A tryptophan lies on a strand of the DNA mismatch repair protein MutT from Rhizobiaceae, followed by a histidine between two leucines. This strand, a helix and several loops form the site for a 92-residue, three-helix minibinder.

Target: MRPNAHKVLIYATWREHLLVFDEPDFPDIDLQVPGGTMEPGESPEAAALREFAEETGLAPPTIVLPLATQDYRFTKNGRQICHRRHYFHVKLAGEQRETWLHLEMTPFSGGPPIRFRFFWLSQSEARNRLGYGMQDGLDLLQTQVARRRSAVARPSP

Starting binder: GAEEELEKLLKQLKEVLNQLQEKYKELKETSDEEEKKRQKIAQEIQDLNQKIFEIMLAIWEIIKNNNPPPKFKERLQKSLKRFKELMRKFAE

Backbone model:
Amino acid sequence: MRPNAHKVLIYATWREHLLVFDEPDFPDIDLQVPGGTMEPGESPEAAALREFAEETGLAPPTIVLPLATQDYRFTKNGRQICHRRHYFHVKLAGEQRETWLHLEMTPFSGGPPIRFRFFWLSQSEARNRLGYGMQDGLDLLQTQVARRRSAVARPSP
Amino acid sequence: GAEEELEKLLKQLKEVLNQLQEKYKELKETSDEEEKKRQKIAQEIQDLNQKIFEIMLAIWEIIKNNNPPPKFKERLQKSLKRFKELMRKFAE
Repeated sequence: MRPNAHKVLIYATWREHLLVFDEPDFPDIDLQVPGGTMEPGESPEAAALREFAEETGLAPPTIVLPLATQDYRFTKNGRQICHRRHYFHVKLAGEQRETWLHLEMTPFSGGPPIRFRFFWLSQSEARNRLGYGMQDGLDLLQTQVARRRSAVARPSP
Repeated sequence: GAEEELEKLLKQLKEVLNQLQEKYKELKETSDEEEKKRQKIAQEIQDLNQKIFEIMLAIWEIIKNNNPPPKFKERLQKSLKRFKELMRKFAE
């Protein structure tokens, strides 16, 4: 089945906490991780770097580590939609602000800029609060940690 | 007036975008092993991004409230395009 769009989702961690955002002007919008739509001809890694910087206002990370690619299916206006999601992990170091605002500038023929409010949650809190199936990325993160431990043990043929 | 303030803010925006461009270049040229230097540059980029957003919001408010000549909206759009292109170029 062909996806309607390719999306990147970025699970950025700092001191084991996850970067999330909401929209203070639109309280019905569920909590999210940074992400967005891949552009034509753009690799998932390039899209993840670009979307992370664009959405958060943070410096682009040096590297984004792929977690998985999975299809996310939902119904909108009576239509079945399939997004192919490319999940990435970004580990941040140093000092980070506890919270900040970032603006999504809209076309001037449209509405006002959209305010994104960024903050940190423990992974357990994020699992309970993330919308749009984005809690799945926390499971993928834990799976990657488990795979690293198994790779050290070297399974036999 | 409104137009004079818009000229000032658009000039400031261009200057901060120049500074951001230099910081993206510096970040790209700094090795992954220089962790403290990279963190300082990353903090500077975040500060510049916050300044850019404050300036863009101020410009948008003046345009909304005063309906000035279209050239001001076009200049804001050009700056936004430049801002996004800096990120795209870095991701390459």

All structures and outcomes here are computed predictions, not measurements. Each trial changes the current lead, the best design so far.

## Trial 1: A42E

Does A42E give better predicted affinity than the starting binder has? No, far poorer. On binder helix 2, alanine just grazes target A59. Glutamate instead grazes target R97, and the binder adopts a different pose. A larger, charged side chain may not fit the original arrangement, so the starting binder stays.

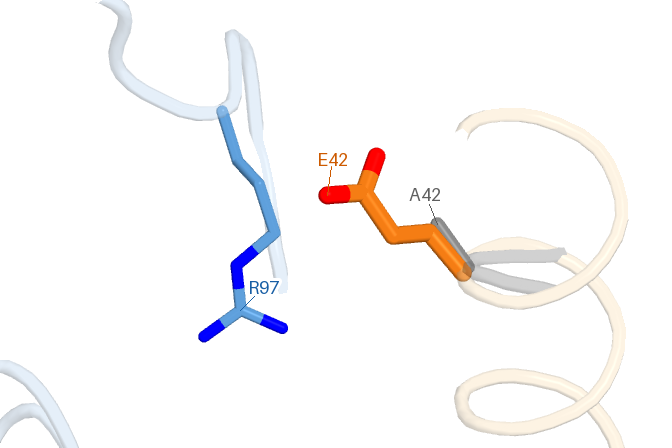
A42E near target R97, with the old binder laid onto the new pose, the old side chain gray, the new orange and the target blue. Each close-up shows one of several predicted models, with close polar atoms joined by dashes; the description keeps to bonds found in a majority of the models.

## Trial 2: F83W

Is predicted binding lower or higher after F83W? Higher. Phenylalanine on binder helix 3 has no steady partner, whereas tryptophan packs against target E54 and H102. Its larger ring probably reaches surface that phenylalanine cannot, spanning the target's helix and strand. This variant becomes the current lead.

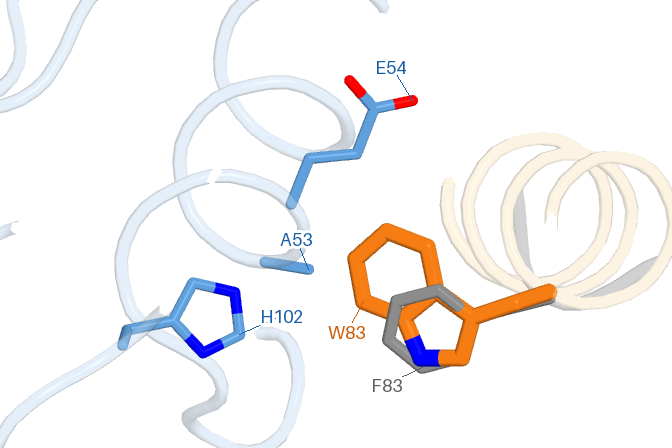
F83W with target A53, E54 and H102.

## Trial 3: F53Y and L80Y

Which binds more strongly, the variant with F53Y and L80Y or the current lead? Neither; they are predicted to be equivalent. On binder helix 2, Y53 keeps target H102 and L103 and trades M105 for L101 and R115. On helix 3, Y80 adds target E104 and a hydrogen bond to the M105 backbone. Losses elsewhere, including binder W83's contact with target E54, may offset these gains. Neither change is kept.

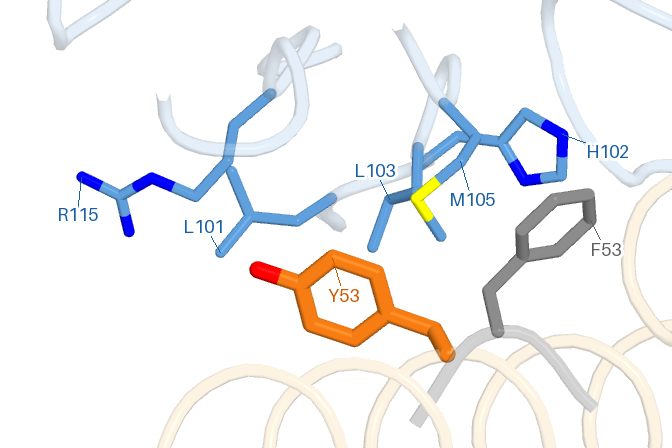
F53Y with target L101, H102, L103, M105 and R115.

## Trial 4: L57R and F90M

Do L57R and F90M improve on the current lead's affinity? No, predicted affinity is poorer, and both are dropped. Binder L57, on helix 2, rests against target L103, while arginine finds no steady contact. Methionine on helix 3 meets target P60 just as phenylalanine does. The lost leucine packing is a plausible cause, though the changes are not tested separately.

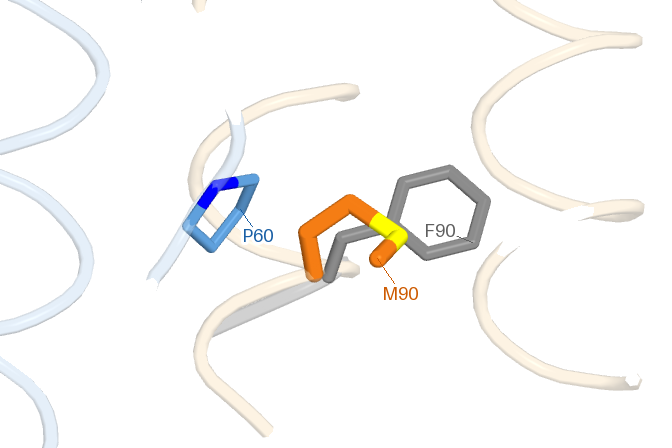
F90M beside target P60.

## Trial 5: Y24V and Q50N

Is modelled binding lower or higher after Y24V and Q50N? Lower, so the current lead stands. On binder helix 1, valine loses tyrosine's contact with target P60. On helix 2, asparagine, one carbon shorter than glutamine, hydrogen-bonds to target R115 instead of the L101 backbone. The pose also shifts, and either change could be responsible.

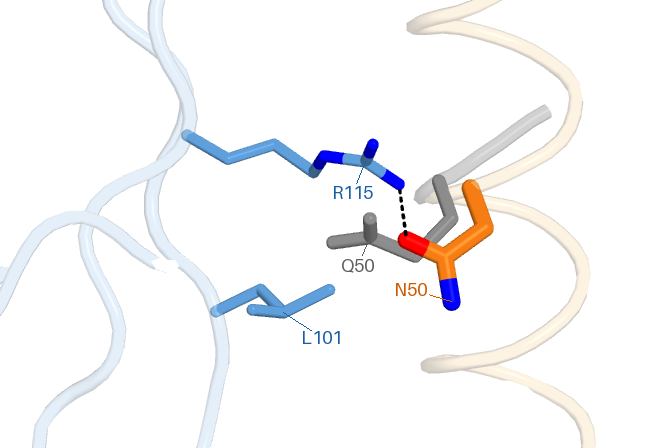
Q50N with target L101 and R115, the old binder laid onto the new pose.

## Trial 6: Y24W and K84L

How does the variant with Y24W and K84L rank against the current lead? The current lead is predicted to bind far more strongly, and stays. Binder W24 touches target A59 as well as P60. On helix 3, L84 lies against target E54 and M105, where lysine only brushes E54. However, binder F53 and M56 lose target M105, and binder L57 loses target L103. The new contacts may come at the expense of helix 2's fit.

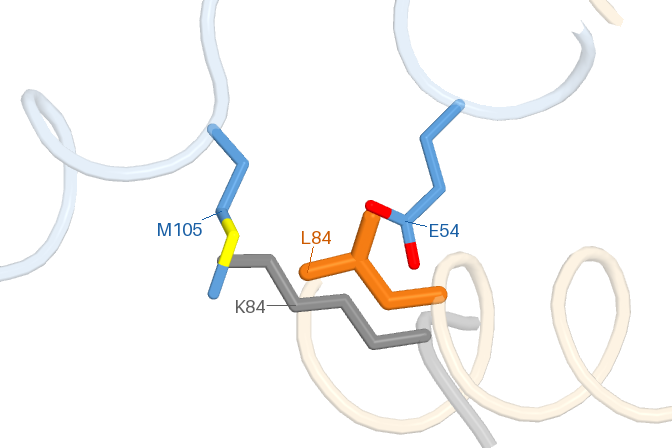
K84L with target E54 and M105.

## Trial 7: R38M and L57H

Do R38M and L57H give better affinity than the current lead has? No, predicted affinity is about equal, and neither is kept. Both sit on binder helix 2. Methionine gives up arginine's hydrogen bond to target T62, and histidine only skims target L103, where leucine packs. Neither original contact seems essential here.

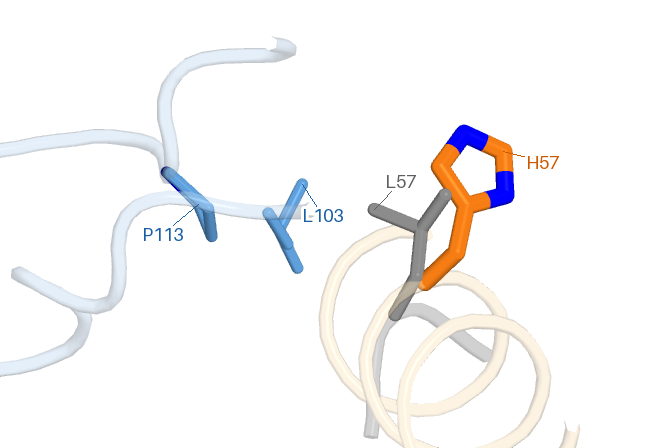
L57H with target L103 and P113.

## Trial 8: Q39T and D47W

Does predicted binding fall or rise with Q39T and D47W? It falls sharply, and both are discarded. On binder helix 2, Q39 touches target G94 and hydrogen-bonds to the E95 backbone, while binder D47 forms a salt bridge with target R97. Neither replacement holds a steady contact. This loop appears to need polar partners, though the cost of each loss is unknown.

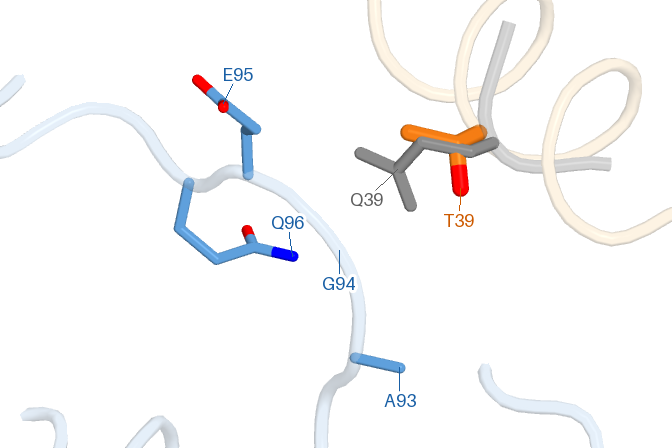
Q39T with target A93, G94, E95 and Q96.

## Trial 9: F53V

Which binds more strongly, the F53V variant or the current lead? The variant is predicted to be stronger, and takes over. Phenylalanine touches target H102, L103 and M105, but valine only L103. Along helix 2, binder Q50, L57 and W60 gain target W100, R115 and G111 respectively, although other contacts with target M105 and E54 disappear. A compact nonpolar side chain may let the helix settle better against the strand.

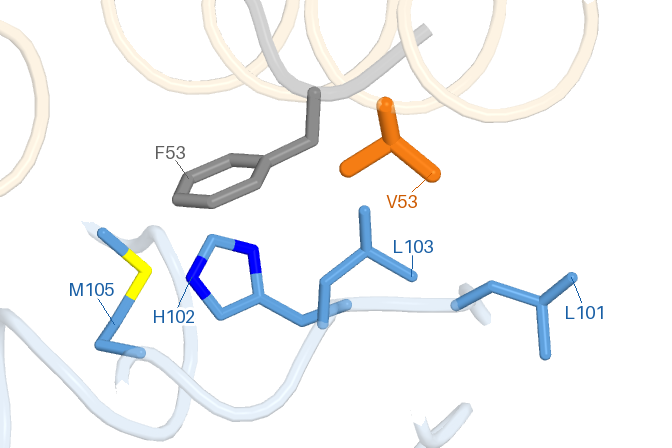
F53V with target L101, H102, L103 and M105.

## Trial 10: Q77Y

Does Q77Y improve predicted affinity? No, it is about equal. On binder helix 3, glutamine rests on target F108; tyrosine instead meets target G110 and hydrogen-bonds to its backbone. Binder W60 and L80 also lose F108, so the exchange may simply balance out. Glutamine stays.

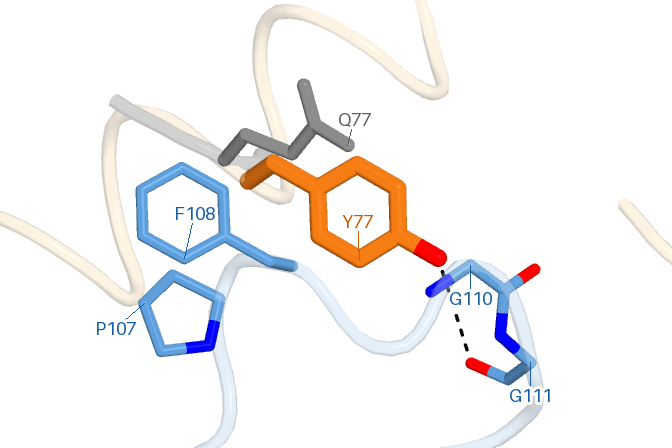
Q77Y with target P107, F108, G110 and G111.

## Trial 11: Q77R

Is computed binding lower or higher after Q77R? Neither; it is essentially the same. Arginine loses target F108 and finds no lasting substitute. Together with the tyrosine result, this suggests that binder position 77 contributes little. The current lead is unchanged.

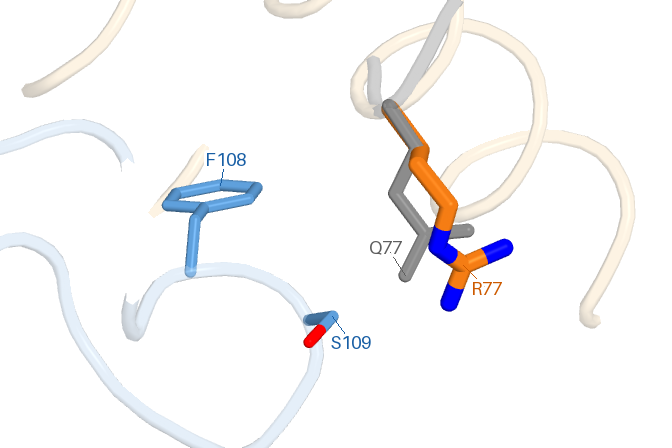
Q77R with target F108 and S109.

## Trial 12: L57Y

Between the L57Y variant and the current lead, which binds more tightly? The current lead is predicted to, so leucine stays. Binder L57 nestles against target L103, P113 and R115, while tyrosine keeps only R115. The long, flat ring probably matches this largely nonpolar patch less well than branched leucine.

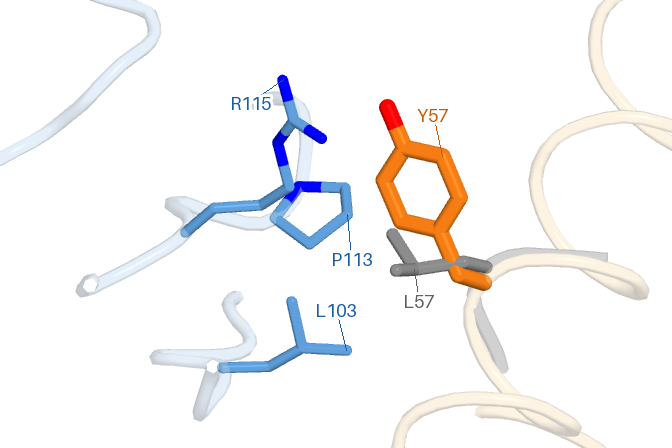
L57Y with target L103, P113 and R115.

## Trial 13: V53Q

Does V53Q bring better predicted affinity? No, far poorer, and valine is retained. Glutamine keeps valine's contact with target L103 and adds hydrogen bonds to H102 and the L103 backbone. Yet binder L27, L57 and W60 lose target P60, R115 and F108 respectively. The new bonds may not repay the altered fit and the cost of stripping water from an amide.

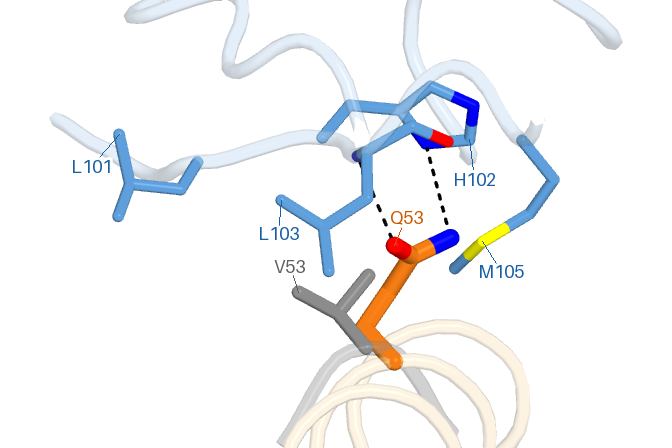
V53Q with target L101, H102, L103 and M105.

## Trial 14: M56V and F90A

Is predicted binding lower or higher after M56V and F90A? Higher, and both enter the current lead. On binder helix 2, valine preserves methionine's contact with target L103. On helix 3, alanine sits against target P60, which phenylalanine by now only grazes. Binder A91 gains target L49 and R50, while binder Y24 loses target P60. Less bulk may let helix 3 approach more closely, but neither change can be credited alone.

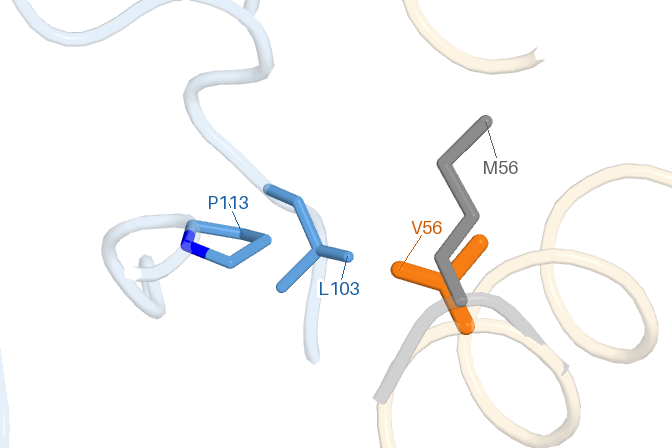
M56V with target L103 and P113.

## Trial 15: I45E and V53L

How does the variant with I45E and V53L rank against the current lead? The current lead is predicted to bind far more strongly, and remains. On binder helix 2, isoleucine packs against target A59, whereas glutamate only brushes A59 and P60. Binder L53 adds target H102 to valine's L101 and L103, but contacts elsewhere with target G57, P60 and T62 are lost. Charge beside a nonpolar loop, extra bulk at 53, or both could explain this.

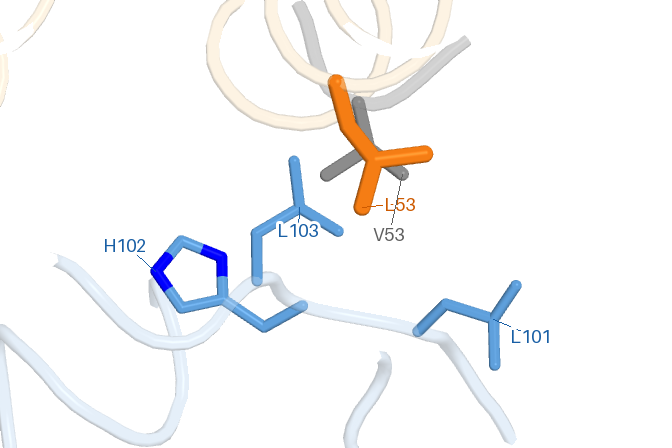
V53L with target L101, H102 and L103.

## What this target wants

The best design carries F53V, M56V, F83W and F90A, and is predicted to bind far better than the start, with a confidently modelled interface.

Final binder: GAEEELEKLLKQLKEVLNQLQEKYKELKETSDEEEKKRQKIAQEIQDLNQKIVEIVLAIWEIIKNNNPPPKFKERLQKSLKRWKELMRKAAE

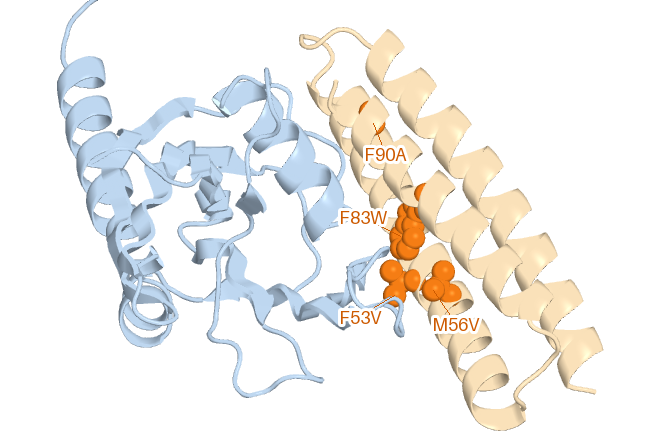
The final complex, with the target pale blue, the binder pale orange and side chains that differ from the start as orange spheres.

The predictions favor a compact nonpolar face on binder helix 2, with valine at 53 and leucine at 57 against target L103. On helix 3 they favor tryptophan at 83, reaching target H102. Valine at 56 and alanine at 90 are favored as a pair.

Paired changes also suggest keeping binder I45 against target A59, and polar partners along the target's loop and strand: binder Q39, D47 for target R97, and Q50 for the target L101 backbone. Binder W60 covers target P112 and P113 but is never varied, while position 77 tolerates both replacements tried.

The predictions disfavor glutamate at binder position 42, glutamine at 53 and tyrosine at 57. They also caution against adding a local contact at the expense of packing along the rest of the helix.